# Nanobody variants against a ribbon-helix-helix protein

The target is a ribbon-helix-helix domain-containing protein from Alphaproteobacteria.

Target sequence, possibly a single domain of the protein: MLQKRSVNISGHATSISLEEEFWDQLKTIAKNKRLGLNDLIAEVDESRVGNLSSELRVFVLKDVLARL

Starting nanobody (VHH), numbered sequentially along the chain: EVQLVESGGGLVQAGGSLRLSCAASGFTFSRYAMGWYRQAPGKQRVVVASISSSGNTNYANSVKGRFTISRDNAKNTVYLQMNSLKPEDTAVYYCARINVHKPSGADSWGQGTQVTVSS

Here is the predicted structure of the unmutated complex.
């Protein structure tokens, strides 16, 4: 199920829509890396080359694959 | 060339305190999240504290309430205040520049500083 959340990134409130499974994985990745969820998202956004929701899904995929 | 140089380690009695410093150069320090990692003998290197570019902090449960990470962007320096030290805190402590795209969580490391906590 798609969930919309507002996050503050670089001084701007940004609305992000991701499926629950991706939000759950972002929380897990943030905990493992010892970062706040908003700080993790900001780090991904800073290196972003495309749409933020798409970059977050790809980031989660790469992290999950690295753990297999 | 990114350089991270740790200092402030040493031998300390249980219950004591130490303050670690990390001097950074070769990059725009204020734009990066920074972290402290530690590696105990025979263990993997693990993150114990991080501080975002905006100053938000996060801690491993084992050090929460005892350790405080901070940064001074004017001096390109990150600090780790370690209070109420325990023998299990004995490790080599590494300063790191955070990169969430790396499996370890970091793309640059210092050479490490030894912290030894005696009972």
């Amino acid at each position: 199920m798609l969930q919309k959340r507002s996050v503050n990134i670089s001084g701007h409130a940004t609305s992000i829509s991701l499926e629950e499974e991706f939000w759950d994985q972002l929380k897990t990745i943030a905990k493992n890396k010892r970062l706040g969820l908003n700080d993790l998202i900001a780090e991904v956004d800073e290196s972003r080359v495309g749409n933020l929701s798409s970059e977050l899904r790809v980031f989660v995929l790469k992290d999950v694959l690295a753990r297999l | 060339e990114v350089q991270l140089v740790e200092s402030g380690g040493g031998l300390v009695q249980a219950g004591g305190s130490l303050r670690l410093s990390c001097a950074a150069s070769g990059f725009t320090f204020s734009r990066y999240a920074m972290g402290w990692y530690r590696q105990a003998p025979g263990k993997q290197r693990v993150v114990v504290a991080s501080i975002s570019s905006s100053g938000n902090t996060n801690y491993a449960n084992s050090v929460k309430g005892r350790f405080t990470i901070s940064r001074d962007n004017a001096k390109n320096t990150v600090y780790l205040q370690m209070n109420s030290l325990k023998p299990e805190d004995t490790a080599v402590y590494y300063c790191a520049r955070i990169n969430v795209h790396k499996p370890s969580g970091a793309d640059s490391w210092g050479q490490g500083t030894q912290v030894t906590v005696s009972s």

All structures and binding outcomes here are computed predictions, and none has been checked by experiment.

## 1. Mutant S50V

S50V, in the binder's CDR2, is expected to improve binding. Serine hydrogen-bonds to the backbone of target R34, whereas valine rests against both R34 and L35. Nonpolar contact with the leucine and the arginine's aliphatic stem appears to be worth more than the lost bond. This mutant becomes the running best.

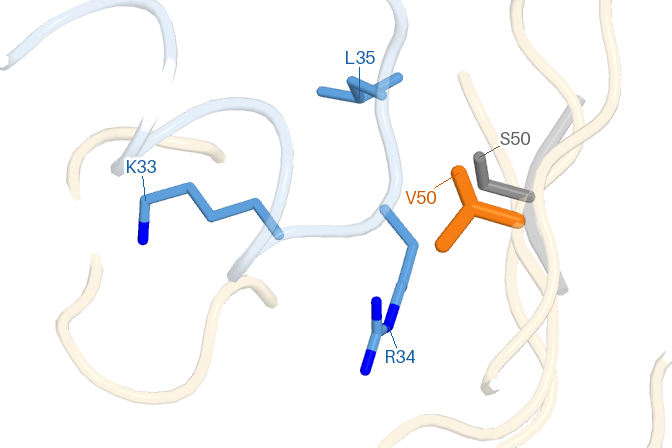
S50V beside target K33, R34 and L35, with the old side chain in gray, the new one in orange and target residues in blue. These views use one predicted model apiece and draw its polar contacts as dashes; the description keeps to bonds found in a majority of the models.

## 2. Mutant S52R

With S52R in CDR2, the complex is predicted to be looser than with the running best. Serine touches target D39 and hydrogen-bonds to it. Arginine keeps the contact but replaces that bond with salt bridges to target D39 and E43. Although the charges match, the cost of confining a long, flexible side chain may outweigh their attraction. S52 stays.

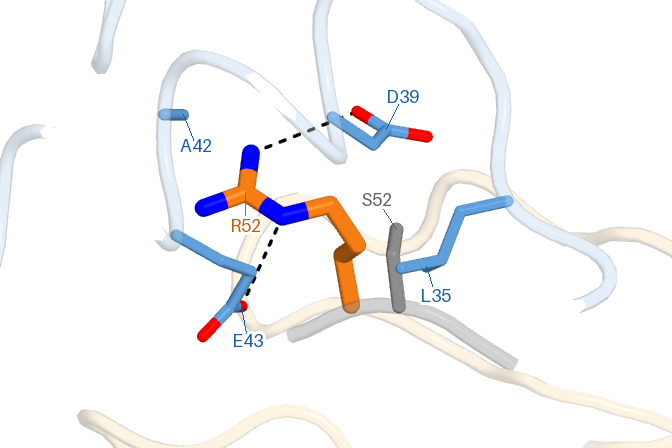
S52R with target L35, D39, A42 and E43.

## 3. Mutant H101N

For the CDR3 edit H101N, the predicted change in binding is a large decrease. Histidine hydrogen-bonds to target S47 and lies against F59, while the mutant cannot be placed reliably on the target. Asparagine can also form hydrogen bonds, so what it lacks is plausibly the reach and flat surface of the ring. The edit is dropped.

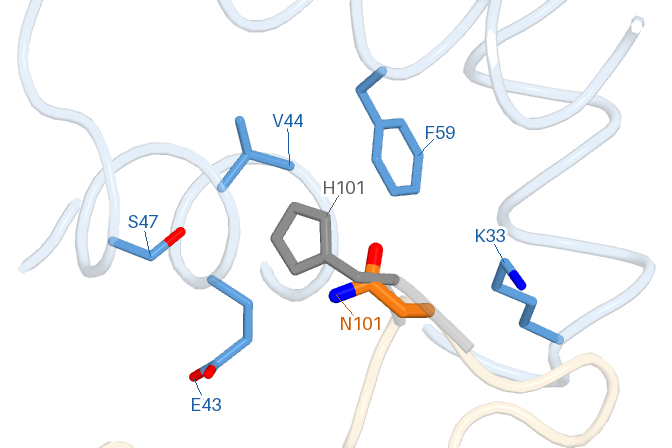
H101N among target K33, E43, V44, S47 and F59.

## 4. Mutant V50D

V50D is expected to weaken binding greatly. Valine covers target R34 and L35, and with aspartate no dependable bound arrangement emerges. The nearby arginine might seem to invite an acid, but stripping water from a carboxylate beside a leucine probably costs more than any charge pairing returns. V50 is kept.

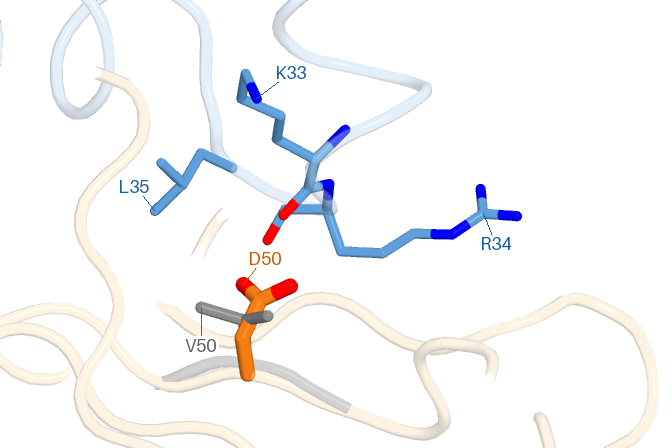
V50D laid onto the earlier design's pose, near target K33, R34 and L35.

## 5. Mutant V100Y

The modelled complex bearing V100Y, in CDR3, is likely far looser than that of the running best. Valine nestles among target K33, L40, E43 and F59, and its backbone hydrogen-bonds to K33. The tyrosine mutant has no trustworthy docked position. A site enclosed by so many neighbours may simply lack room for a phenol ring, and V100 remains.

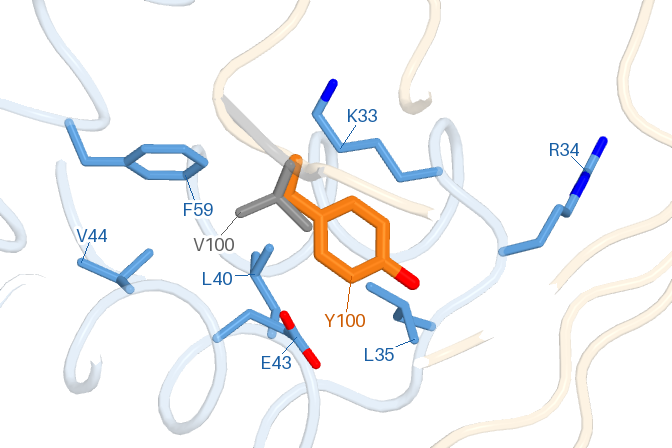
V100Y superimposed on the earlier design's pose, with target residues including K33, L40, E43 and F59.

## 6. Mutant A33N

The computed effect of A33N, in CDR1, is an increase in binding. Alanine only grazes target E43, whereas asparagine hydrogen-bonds to it and also meets target L35. The backbone of binder V100 gains its own hydrogen bond to E43. The longer amide seems to supply a donor within reach of the carboxylate, and may help orient it toward CDR3. A33N joins V50 in the running best.

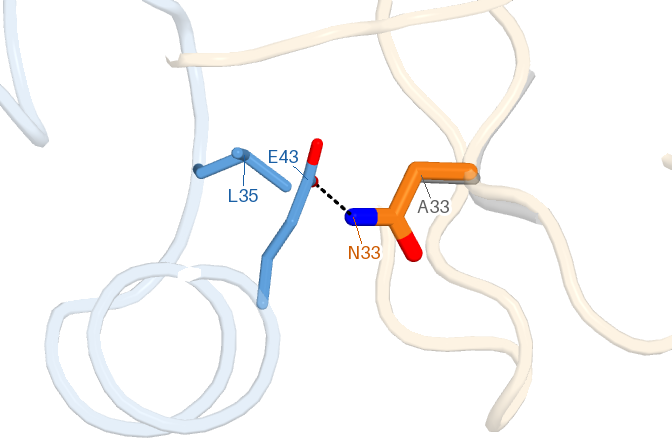
A33N next to target L35 and E43.

## 7. Mutant V50N

V50N is expected to weaken binding. Valine's packing against target R34 and L35 gives way to hydrogen bonds with the backbone of target K33 and R34. Elsewhere, binder N33 loses contact with L35, and binder S52 loses its bond to target D39. The new polar contacts apparently fail to repay the lost packing and the disturbance nearby, so valine stays.

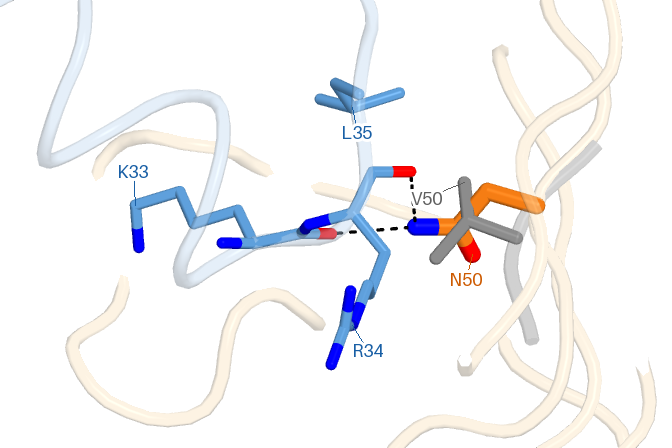
V50N alongside target K33, R34 and L35.

## 8. Mutant V50S

With the reversion V50S, the complex is predicted to be much looser than with the running best. Serine recovers its hydrogen bond to the backbone of target R34 but gives up valine's contact with R34 and L35. This suggests that the preference for a nonpolar side chain persists with binder N33 present. The reversion is not adopted.

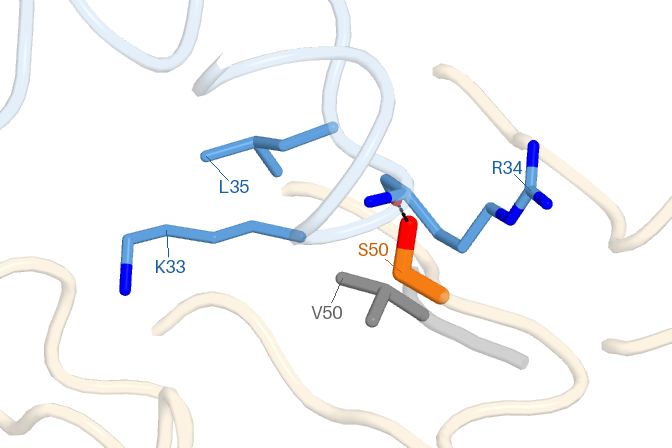
V50S with target K33, R34 and L35.

## 9. Mutant N99S

For N99S, in CDR3, the prediction is a decrease in binding. Asparagine and serine both make only glancing contact with target E43, so the contacts do not explain the result. Asparagine might help shape the loop that presents binder V100 and H101, but this is conjecture. N99 is retained.

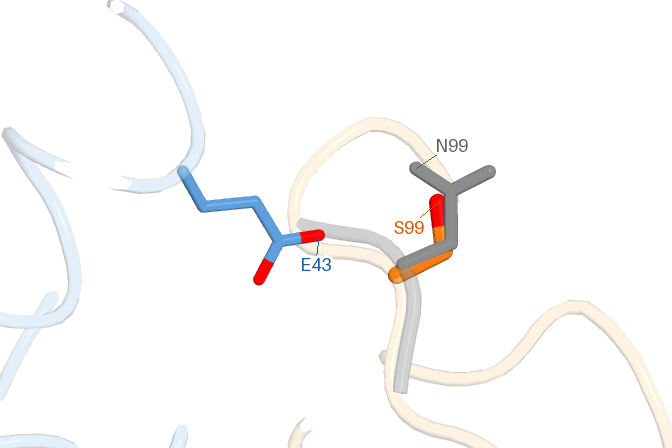
N99S near target E43.

## 10. Mutant S52R

S52R, now made with binder N33 in place, is expected to weaken binding severely. Serine sits against target D39 and hydrogen-bonds to it, while this time the arginine mutant yields no credible complex. Arginine reached target E43 in mutant 2, so it may now compete with N33 for space around that glutamate. The running best is unchanged.

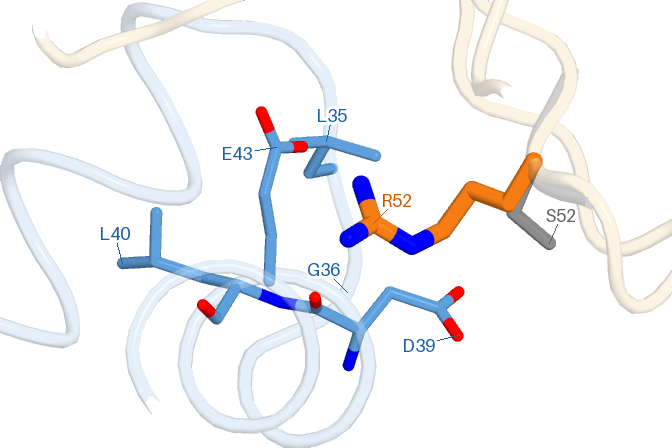
S52R laid onto the earlier design's pose, with target L35, G36, D39, L40 and E43.

## 11. Mutant H101W

The modelled complex bearing H101W is likely tighter than that of the running best. Tryptophan preserves histidine's hydrogen bond to target S47 and its contact with F59, and extends to target E55 and K62. The indole seems well suited because it retains a ring NH while offering a broader face to the phenylalanine and the two long side chains. W101 is carried forward with N33 and V50.

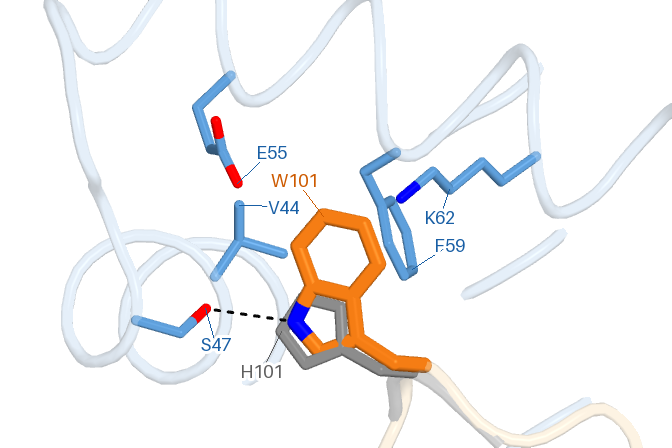
H101W among target V44, S47, E55, F59 and K62.

## 12. Mutant W101I

The computed change for W101I is a large loss of binding. Isoleucine merely brushes target S47 and F59, forfeiting tryptophan's hydrogen bond and its contacts with target E55 and K62. Binder P103 also comes away from target A66. Hydrophobicity alone therefore seems insufficient, and together with H101N this points to a need for an aromatic ring that can hydrogen-bond. W101 stays.

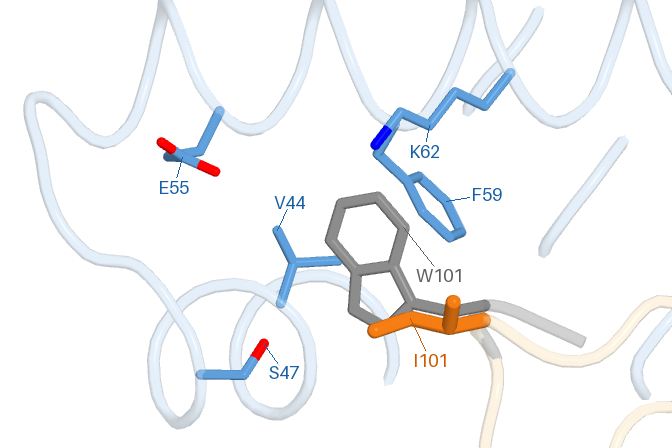
W101I with target V44, S47, E55, F59 and K62.

## 13. Mutant S52Y

S52Y is expected to weaken binding sharply. Serine's hydroxyl bonds to target D39 at close range, whereas the tyrosine mutant's placement is too uncertain to assign contacts. Tyrosine carries its hydroxyl at the far end of a rigid ring and, like arginine, is probably too large here. The edit is set aside.

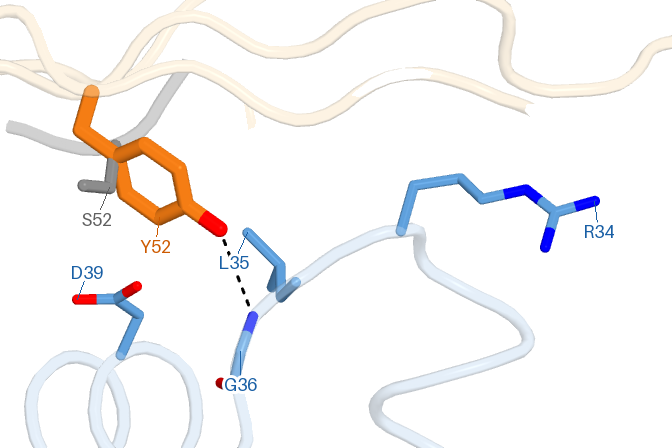
S52Y beside target R34, L35, G36 and D39.

## 14. Mutant N58D

With N58D in CDR2, the complex is predicted to be about as tight as with the running best. Asparagine contacts target R34 and L35, and aspartate keeps only R34. The backbone of binder Y59 gains a hydrogen bond to that arginine, but binder K64 also brings a like charge close to it. These gains and losses may cancel, and the running best keeps N58.

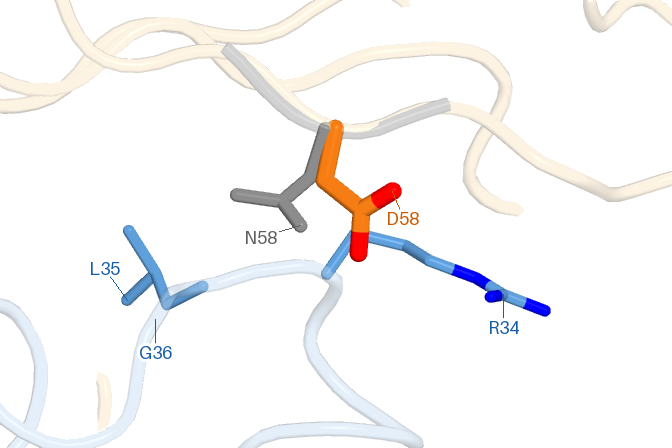
N58D near target R34, L35 and G36.

## 15. Mutant N99S

For N99S, now in the presence of W101, the predicted change is again a decrease in binding. Either residue scarcely reaches target E43, but here binder W101 also loses its contact with target E55. That fits an indirect role for N99 in positioning CDR3, although this particular loss cannot account for mutant 9. N99 remains.

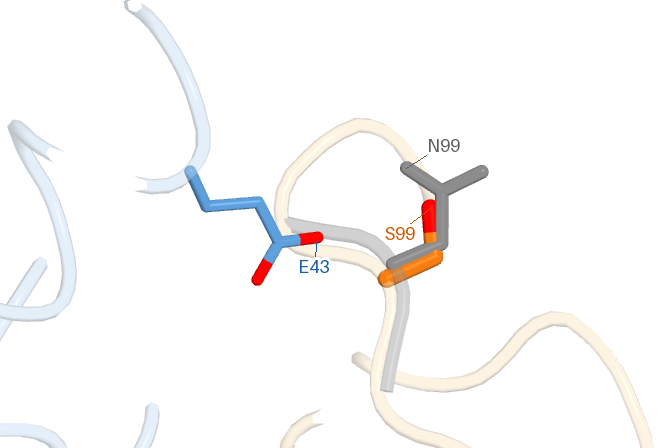
N99S beside target E43.

## 16. Mutant V50S

V50S, repeated with W101 in place, is expected to weaken binding. Packing against target R34 and L35 is once more exchanged for a hydrogen bond to the R34 backbone. In addition, binder N33 parts from L35, and binder S52 and S54 both lose their bonds to target D39. Valine may thus help seat its neighbours as well as itself, and it is kept.

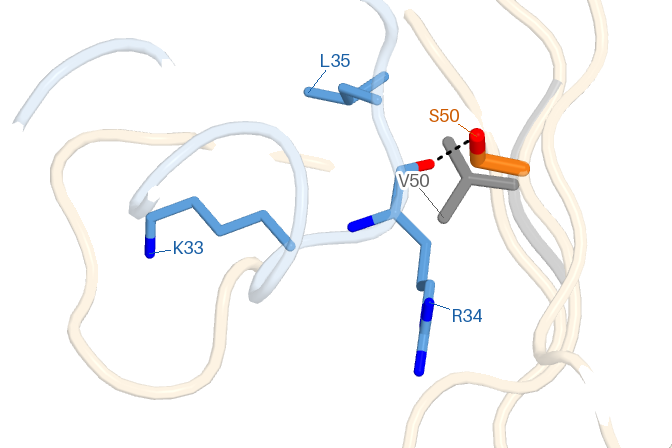
V50S next to target K33, R34 and L35.

## The best design and what the target favors

The best design overall is mutant 11, which carries A33N+V50 and W101, or A33N+S50V+H101W relative to the start. It is predicted to bind far better than the starting nanobody, and its interface is modelled with confidence.

Final sequence: EVQLVESGGGLVQAGGSLRLSCAASGFTFSRYNMGWYRQAPGKQRVVVAVISSSGNTNYANSVKGRFTISRDNAKNTVYLQMNSLKPEDTAVYYCARINVWKPSGADSWGQGTQVTVSS

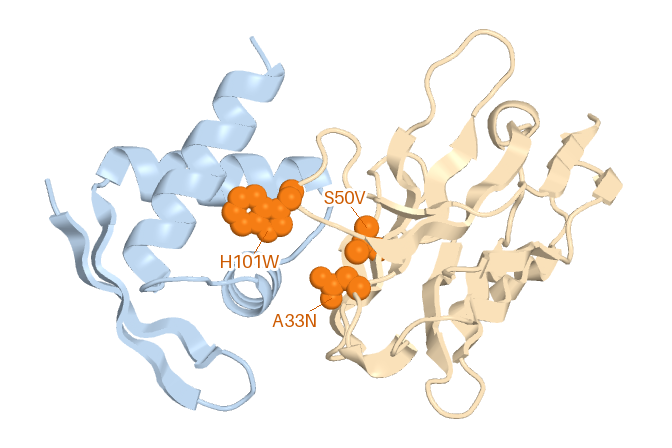
The whole final complex, with the target in pale blue, the binder in pale orange and the side chains changed by A33N+S50V+H101W as orange spheres.

In CDR3, the predictions favor a compact nonpolar residue beside a large aromatic one. Binder V100 fits among target K33, L40, E43 and F59, while W101 spans target E55, F59 and K62 and hydrogen-bonds to S47. Asparagine is preferred over serine at binder position 99, despite making little direct contact.

In the other loops, they favor valine at position 50 against target R34 and L35, and short, neutral hydrogen-bond donors facing the target's acids: binder N33 for E43, and binder S52, accompanied by S54 and N56, for D39. Position 58 accepts either asparagine or aspartate.

The predictions argue against polar or charged residues at binder position 50, bulky ones at 52 and 100, and loss of the aromatic ring at 101. A new hydrogen bond or salt bridge does not by itself raise the computed affinity, which seems to depend on whether the side chain also fits its site.